Side-chain replacements in a minibinder against a Neisseria DUF1934 protein

The target was a DUF1934 domain-containing protein from Neisseria.

Target sequence: MIYSAKLKKMDERIEEFAYFSIENNNLYCFLNCCPMAIEVNKVYNVELDYFIIDEFILEEVNTDESVIIPFERIGNSTQYKITGRLDGNTFTAGNICFEDDALQLEYSYLDGRLITLTVWRLNISVISESV

Starting minibinder sequence: MLTFEEYARKIYDRFKKYYPNIEEEFVEDLIALVLDGNPNSEEKVEELMNKYGVTEDEFEFGMDLVMLFVEPLEEIRRRRR

In silico complex, binder last:
Amino acid sequence: MIYSAKLKKMDERIEEFAYFSIENNNLYCFLNCCPMAIEVNKVYNVELDYFIIDEFILEEVNTDESVIIPFERIGNSTQYKITGRLDGNTFTAGNICFEDDALQLEYSYLDGRLITLTVWRLNISVISESV
Amino acid sequence: MLTFEEYARKIYDRFKKYYPNIEEEFVEDLIALVLDGNPNSEEKVEELMNKYGVTEDEFEFGMDLVMLFVEPLEEIRRRRR
């Protein structure tokens, strides 16, 4: 799925990471594909994915009345806890949809549930400048 | 295809630009910690940081550098298992 993302700032030490505003979430993202020059405060059409290096770290959320924080960065690391609803192979958090067939293959028993997924990083692929 | 040593050198070369006193052996042991599946073990992290006298900032920066090159890391992990 393609989103409009505003570049908020570049990481001053690790230029492969940058902060984007996407669907009102301020996200620290790895620039997975970005062959073009990008500029702070410009808007881009992007794809957003999570990356997990090993096995899923996944927890069911059992409270229905607390405020849901869809994207929680773990300290100052690249890792995120992403809280959203699982529906088949689609995991939706903060109006952002992630598609991952492994979720359907391995975690179908959690279908329709609110879960928190711990990921190693968010990957952003810049497609084009938004007109 | 990067070997472990080539991967470690690549990370070390970037690391020392910001932390000139960092030891390459720290970088090697950091990669090994991740490959062994212990990067979130408080005991293992503290042991490594004390061994080399590195700060939390140095450790976090090193971990971020390791995760920049996740594809080579994953390939090295698969070859070990």

All structures and binding outcomes described here were computed, and none was measured.

1. Binder Phe61, which lay in helix 4 against target Arg13 and Ile14, was changed to Asn. The mutant was a poorer predicted binder than the starting design and could not be placed reliably on the target. A small amide probably could not replace the ring's broad nonpolar surface.

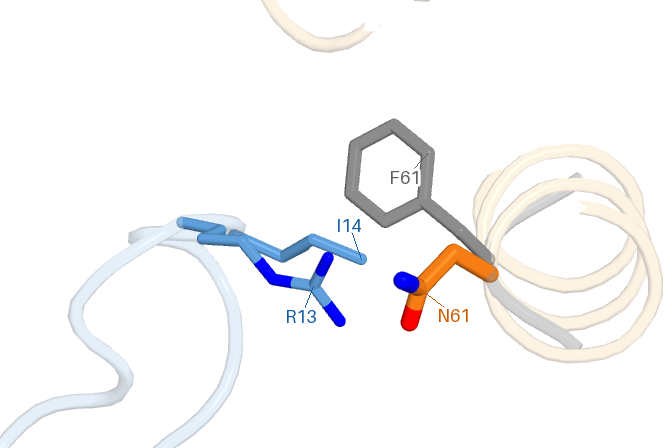
Phe61 to Asn, overlaid on the earlier pose, with the old side chain in gray, the new one in orange and target Arg13 and Ile14 in blue. These views use one predicted model apiece and draw its polar contacts as dashes; only those that persist from model to model count as bonds in the text.

2. In binder helix 1, Arg14 formed a salt bridge with target Glu16. Changing Arg14 to Ile was predicted to weaken binding. No dependable binding mode emerged, plausibly because an uncharged side chain could not pair with the glutamate.

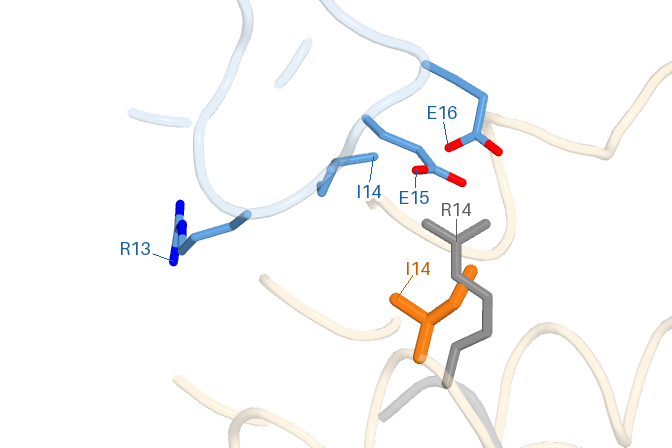
Arg14 to Ile, with target Arg13, Ile14, Glu15 and Glu16.

3. Phe61 to Val put a branched aliphatic side chain where the binder's ring had met target Arg13 and Ile14. The replacement was computed to be unfavorable, and the binder's position became uncertain. Nonpolar character alone appeared insufficient here.

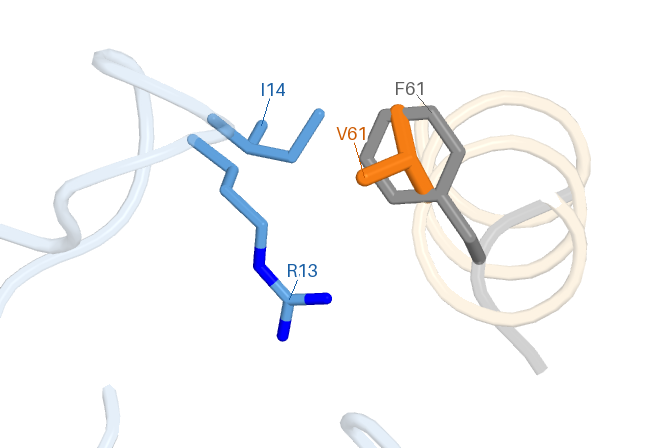
Phe61 to Val, beside target Arg13 and Ile14.

4. Binder Tyr18, a helix 1 residue resting against target Arg13, was changed to Glu. This was expected to reduce affinity, and the model found no convincing pose. Although glutamate can pair with arginine, this site may have depended on a flat ring lying along the arginine side chain.

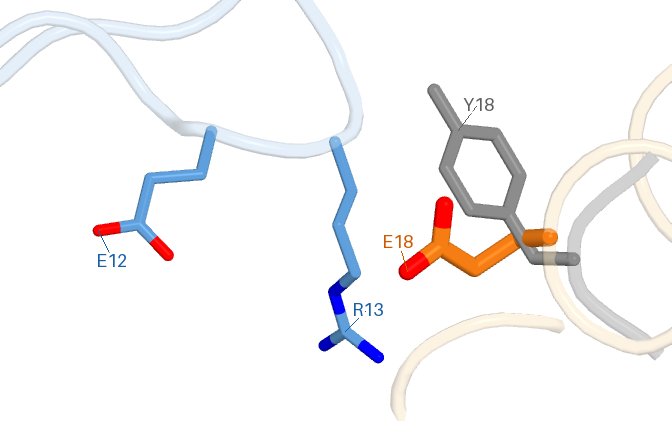
Tyr18 to Glu, with target Glu12 and Arg13.

5. Glu71 to Trp replaced a binder helix 4 residue that only grazed target Arg121. Binding was predicted to weaken. With no trustworthy pose the cause stayed open, though the indole's bulk or the loss of negative charge near the arginine could have contributed.

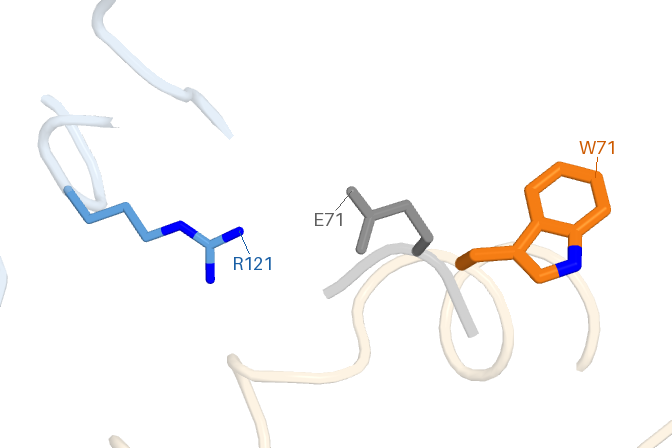
Glu71 to Trp, near target Arg121.

6. This mutant combined Arg14 to Tyr with Asp64 to Gln, Leu68 to Glu and Leu73 to Met in helix 4. Binder Arg14 had paired with target Glu16, Asp64 had touched target Ile14, and Leu68 had sat against target Ile14, Glu16, Phe17 and Phe30, while Leu73 had no steady partner. The set was computed to be unfavorable and gave no reliable pose. A carboxylate at position 68 would probably suit those nonpolar and acidic neighbors poorly, but the loss of Arg14 could also explain the result.

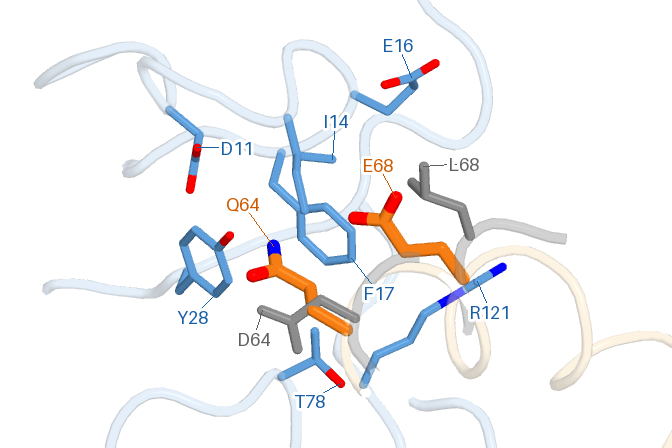
Asp64 to Gln and Leu68 to Glu, overlaid on the earlier pose, with target residues including Ile14, Glu16, Phe17 and Thr78.

7. Pro39 to Leu, Phe61 to Trp, Leu68 to His and Glu74 to Leu were made together. The binder's loop residue Pro39 had touched target Trp120, Phe61 target Arg13 and Ile14, Leu68 the patch around target Phe17, and Glu74, in helix 4, target Ile53. The result was a poorer predicted binder whose placement was unclear. With so much of the interface altered, no single replacement could be blamed.

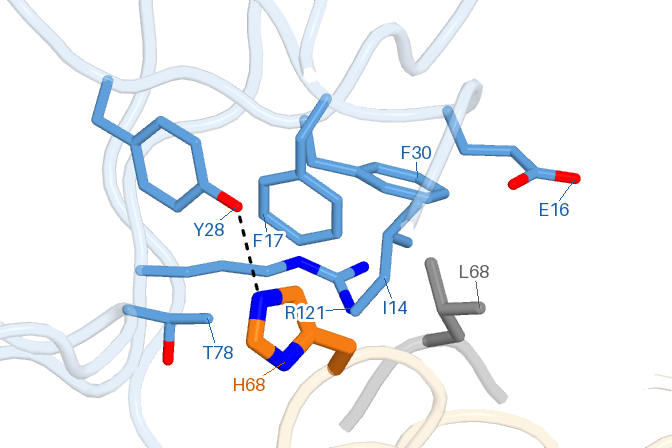
Leu68 to His, with target residues including Ile14, Glu16, Phe17 and Phe30.

8. Leu68 to Phe enlarged the binder side chain that met target Ile14, Glu16, Phe17 and Phe30. It was expected to reduce affinity, and the complex could not be modelled with confidence. Since phenylalanine is also nonpolar, size or shape was the likelier problem.

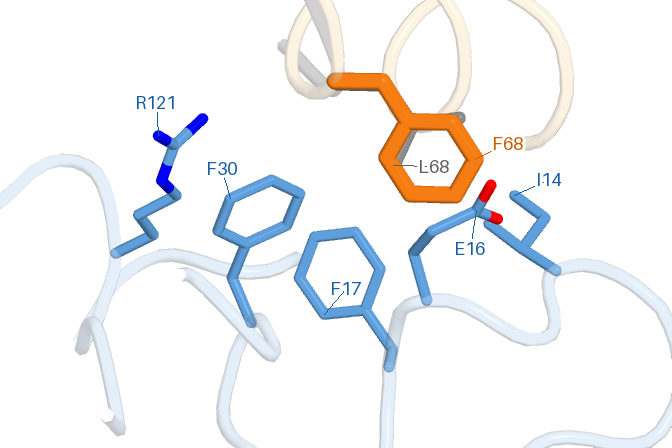
Leu68 to Phe, with target Ile14, Glu16, Phe17, Phe30 and Arg121.

9. Tyr18 to Phe removed the hydroxyl from the binder ring that lay against target Arg13. This was predicted to strengthen binding, and the mutant replaced the starting design as the running best. Phe18 kept the same contact, suggesting that the ring was the useful part. The contacts did not show why losing the hydroxyl helped.

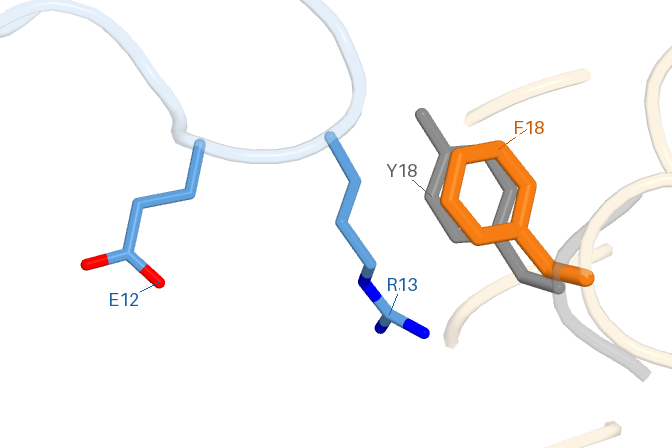
Tyr18 to Phe, with target Glu12 and Arg13.

10. With Phe18 carried forward, Gly37 to Lys added a charged side chain at a binder loop position with no lasting target contact. Predicted affinity was about the same, so glycine was retained. The lysine just brushed target Asp54, probably too loosely for the opposite charges to matter.

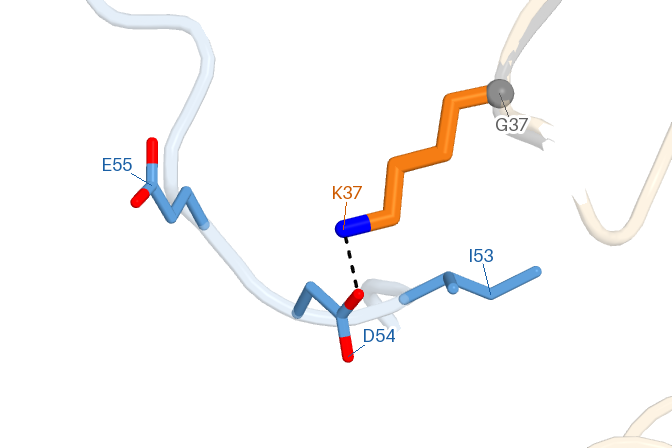
Gly37 to Lys, near target Ile53, Asp54 and Glu55.

11. In the running best, binder Glu71 lay against target Phe51 and formed a salt bridge with target Arg121. Changing Glu71 to Leu was computed to be unfavorable. Leucine made no steady contact, and a hydrogen bond from binder Asn40 to target Gln79 also disappeared. Together with the earlier tryptophan result, this suggested a preference for an acidic side chain here.

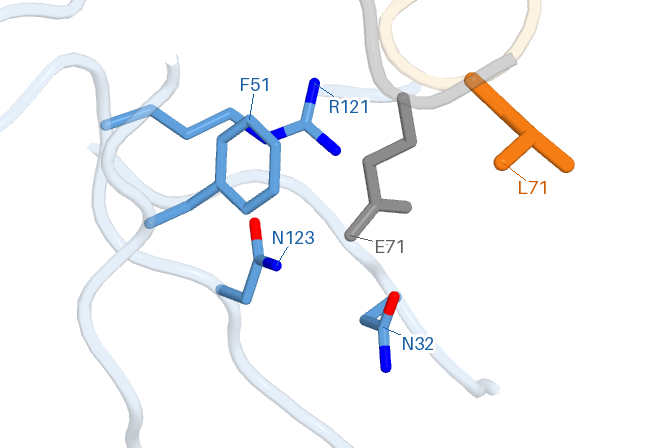
Glu71 to Leu, with target Asn32, Phe51, Arg121 and Asn123.

12. This mutant joined Thr3 to Ser in a loop, Lys10 to Ile in helix 1, and Asp64 to Ile and Phe69 to Tyr in helix 4. Of these binder residues, only Asp64 had consistently touched the target, at Ile14. The combination was expected to enhance affinity, and all four replacements entered the running best. Ile64 reached target Ile14, Phe17 and Thr78, while the other new residues made no steady contact. Binder Glu71 also gained packing against target Arg121, and binder Leu68 lost touch with target Ile14. Exchanging a charge for a hydrocarbon on this largely nonpolar surface was a plausible explanation, but Ile64 was never tested alone.

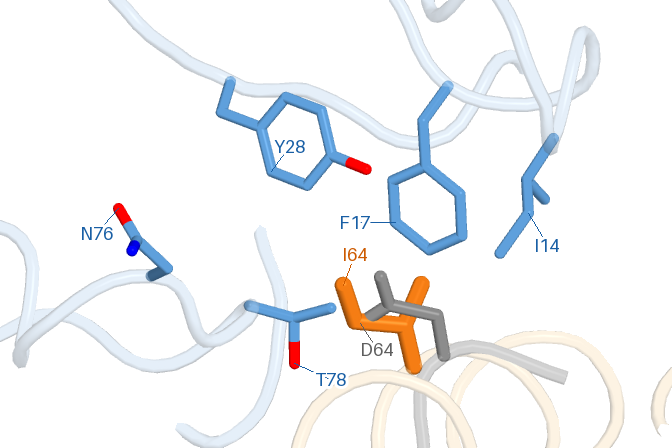
Asp64 to Ile, with target Ile14, Phe17, Tyr28, Asn76 and Thr78.

13. Arg14 to Asn, Leu35 to Ala, Phe61 to Ile and Leu68 to Phe were combined. Binder Arg14 had paired with target Glu16, Leu35 in helix 2 had grazed target Asp54, Phe61 had covered target Arg13 and Ile14, and Leu68 had met target Glu16, Phe17 and Phe30. The mutant was a far poorer predicted binder. Asn14 and Ala35 had no stable partners, Ile61 lost target Ile14, and Phe68 lost target Phe17. The binder shifted, and its Glu60 paired with target Arg13 and Arg73, but Tyr19 lost its hydrogen bond to target Arg13, Pro39 left target Trp120 and Met67 left target Thr78. Several setbacks probably added up.

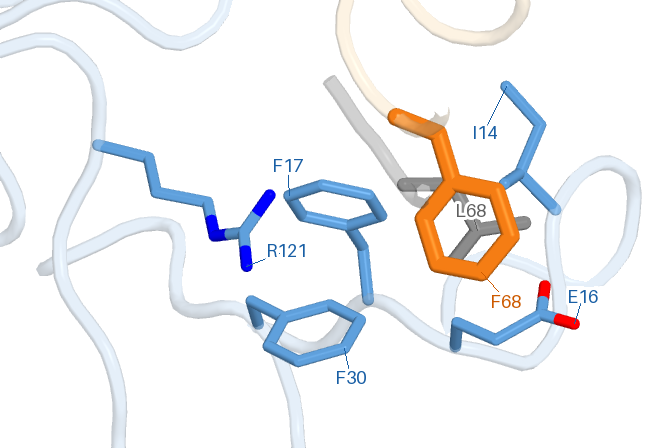
Leu68 to Phe in the combined mutant, with target Ile14, Glu16, Phe17, Phe30 and Arg121.

14. Arg14 to Val and Tyr19 to Trp accompanied Leu65 to Val and Glu71 to Val. Binder Arg14 had paired with target Glu16, and the loop residue Tyr19 had hydrogen-bonded to target Arg13. In helix 4, Leu65 had touched target Ile14, and Glu71 target Phe51 and Arg121. The set was predicted to weaken binding greatly. In a shifted pose, the salt bridges at positions 14 and 71 were gone, Trp19 only skimmed target Arg13, Val65 still met target Ile14, and Val71 lay against target Phe51 and Ile53. Binder Met67 also lost its backbone hydrogen bond to target Arg121. The missing polar links may have held the binder in register, though their roles were not separated.

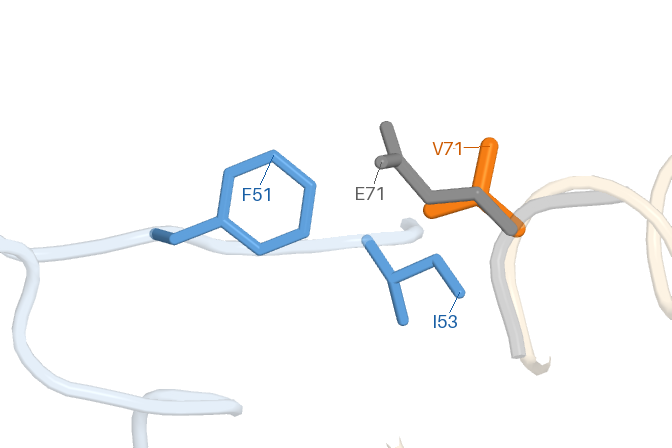
Glu71 to Val, with the earlier binder overlaid on the new pose beside target Phe51 and Ile53.

15. Phe61 to Tyr added a hydroxyl to the binder ring covering target Arg13 and Ile14. The replacement was expected to reduce affinity. Tyrosine touched the same residues, so the contacts offered no explanation, although partly burying a hydroxyl may have carried a cost.

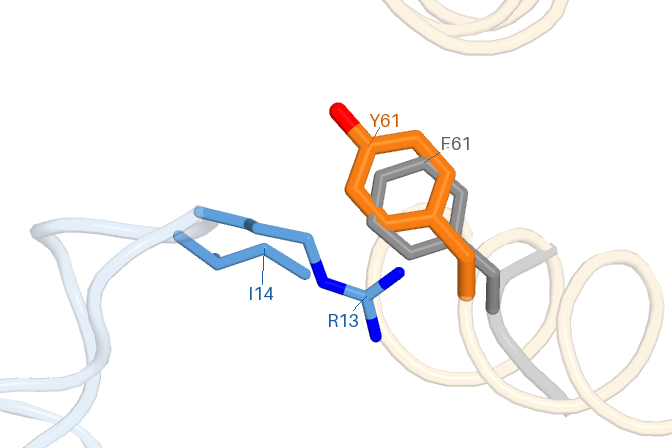
Phe61 to Tyr, beside target Arg13 and Ile14.

16. This mutant carried Arg14 to Gln, Phe18 to Ala, Phe61 to Leu and, in helix 4, Arg77 to His. Binder Arg14 and Arg77 had formed salt bridges with target Glu16 and Asp54, respectively. Both rings had lain against target Arg13, and Phe61 also against target Ile14. The combination was computed to be strongly unfavorable. Gln14, Ala18 and His77 made no lasting contact, Leu61 kept only target Arg13, and binder Tyr19 lost its hydrogen bond. Removing charge pairs and aromatic cover together likely accounted for the large effect.

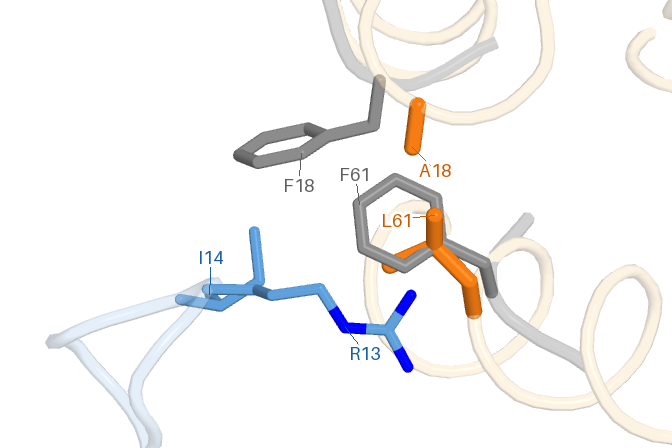
Phe61 to Leu and Phe18 to Ala, with target Arg13 and Ile14.

17. Leu68 to Val shortened the binder side chain that touched target Glu16, Phe17 and Phe30. This was predicted to strengthen binding greatly, and the mutant became the running best. Valine stayed against target Glu16 and Phe17 but no longer reached Phe30, so added contact did not explain the gain. Given the opposite result with phenylalanine, a smaller side chain may have let helix 4 settle more comfortably.

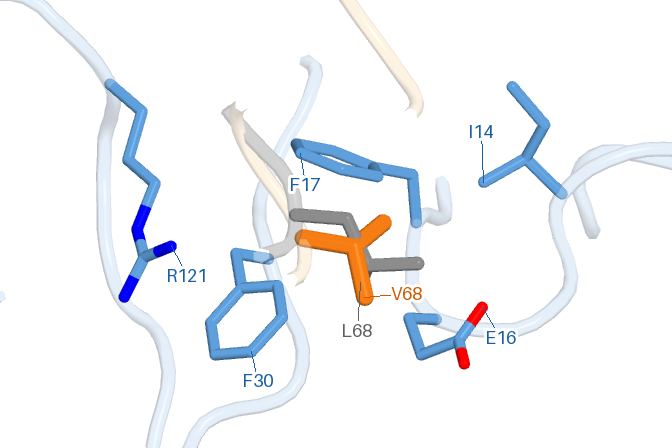
Leu68 to Val, with target Ile14, Glu16, Phe17, Phe30 and Arg121.

The best design overall carried Thr3 to Ser, Lys10 to Ile, Tyr18 to Phe, Asp64 to Ile, Leu68 to Val and Phe69 to Tyr. It was a far better predicted binder than the starting design, and its interface was modelled with confidence.

Final sequence: MLSFEEYARIIYDRFKKFYPNIEEEFVEDLIALVLDGNPNSEEKVEELMNKYGVTEDEFEFGMILVMVYVEPLEEIRRRRR

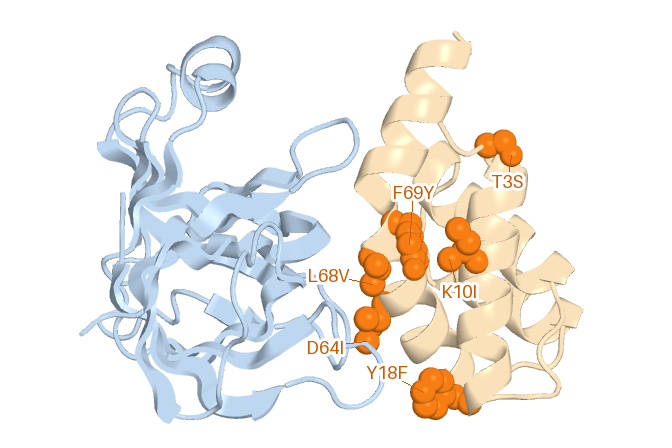
The final complex, with the target in pale blue, the binder in pale orange and side chains that differ from the start as orange spheres.

The predictions favored a binder that covered target Arg13, Ile14 and Phe17 with nonpolar side chains of the appropriate size. That meant phenylalanine at binder positions 18 and 61, a compact valine at 68 and, less certainly, isoleucine at 64. Binder Leu65 on target Ile14, Pro39 and Met67 on target Trp120, and Val70 on target Phe51 and Ile53 extended the packing, though none was varied alone.

Around this core, the predictions favored keeping binder Arg14 opposite target Glu16 and binder Glu71 opposite target Arg121. The best design also retained the salt bridge from Arg77 to target Asp54 and hydrogen bonds from Tyr19 and Asn40 to target Arg13 and Gln79, respectively, whose individual worth was untested. The predictions argued against removing the charge at binder position 14 or 71, placing an acid at 18, shrinking the side chain at 61, putting a hydroxyl on the ring at 18 or 61, and adding bulk at 68.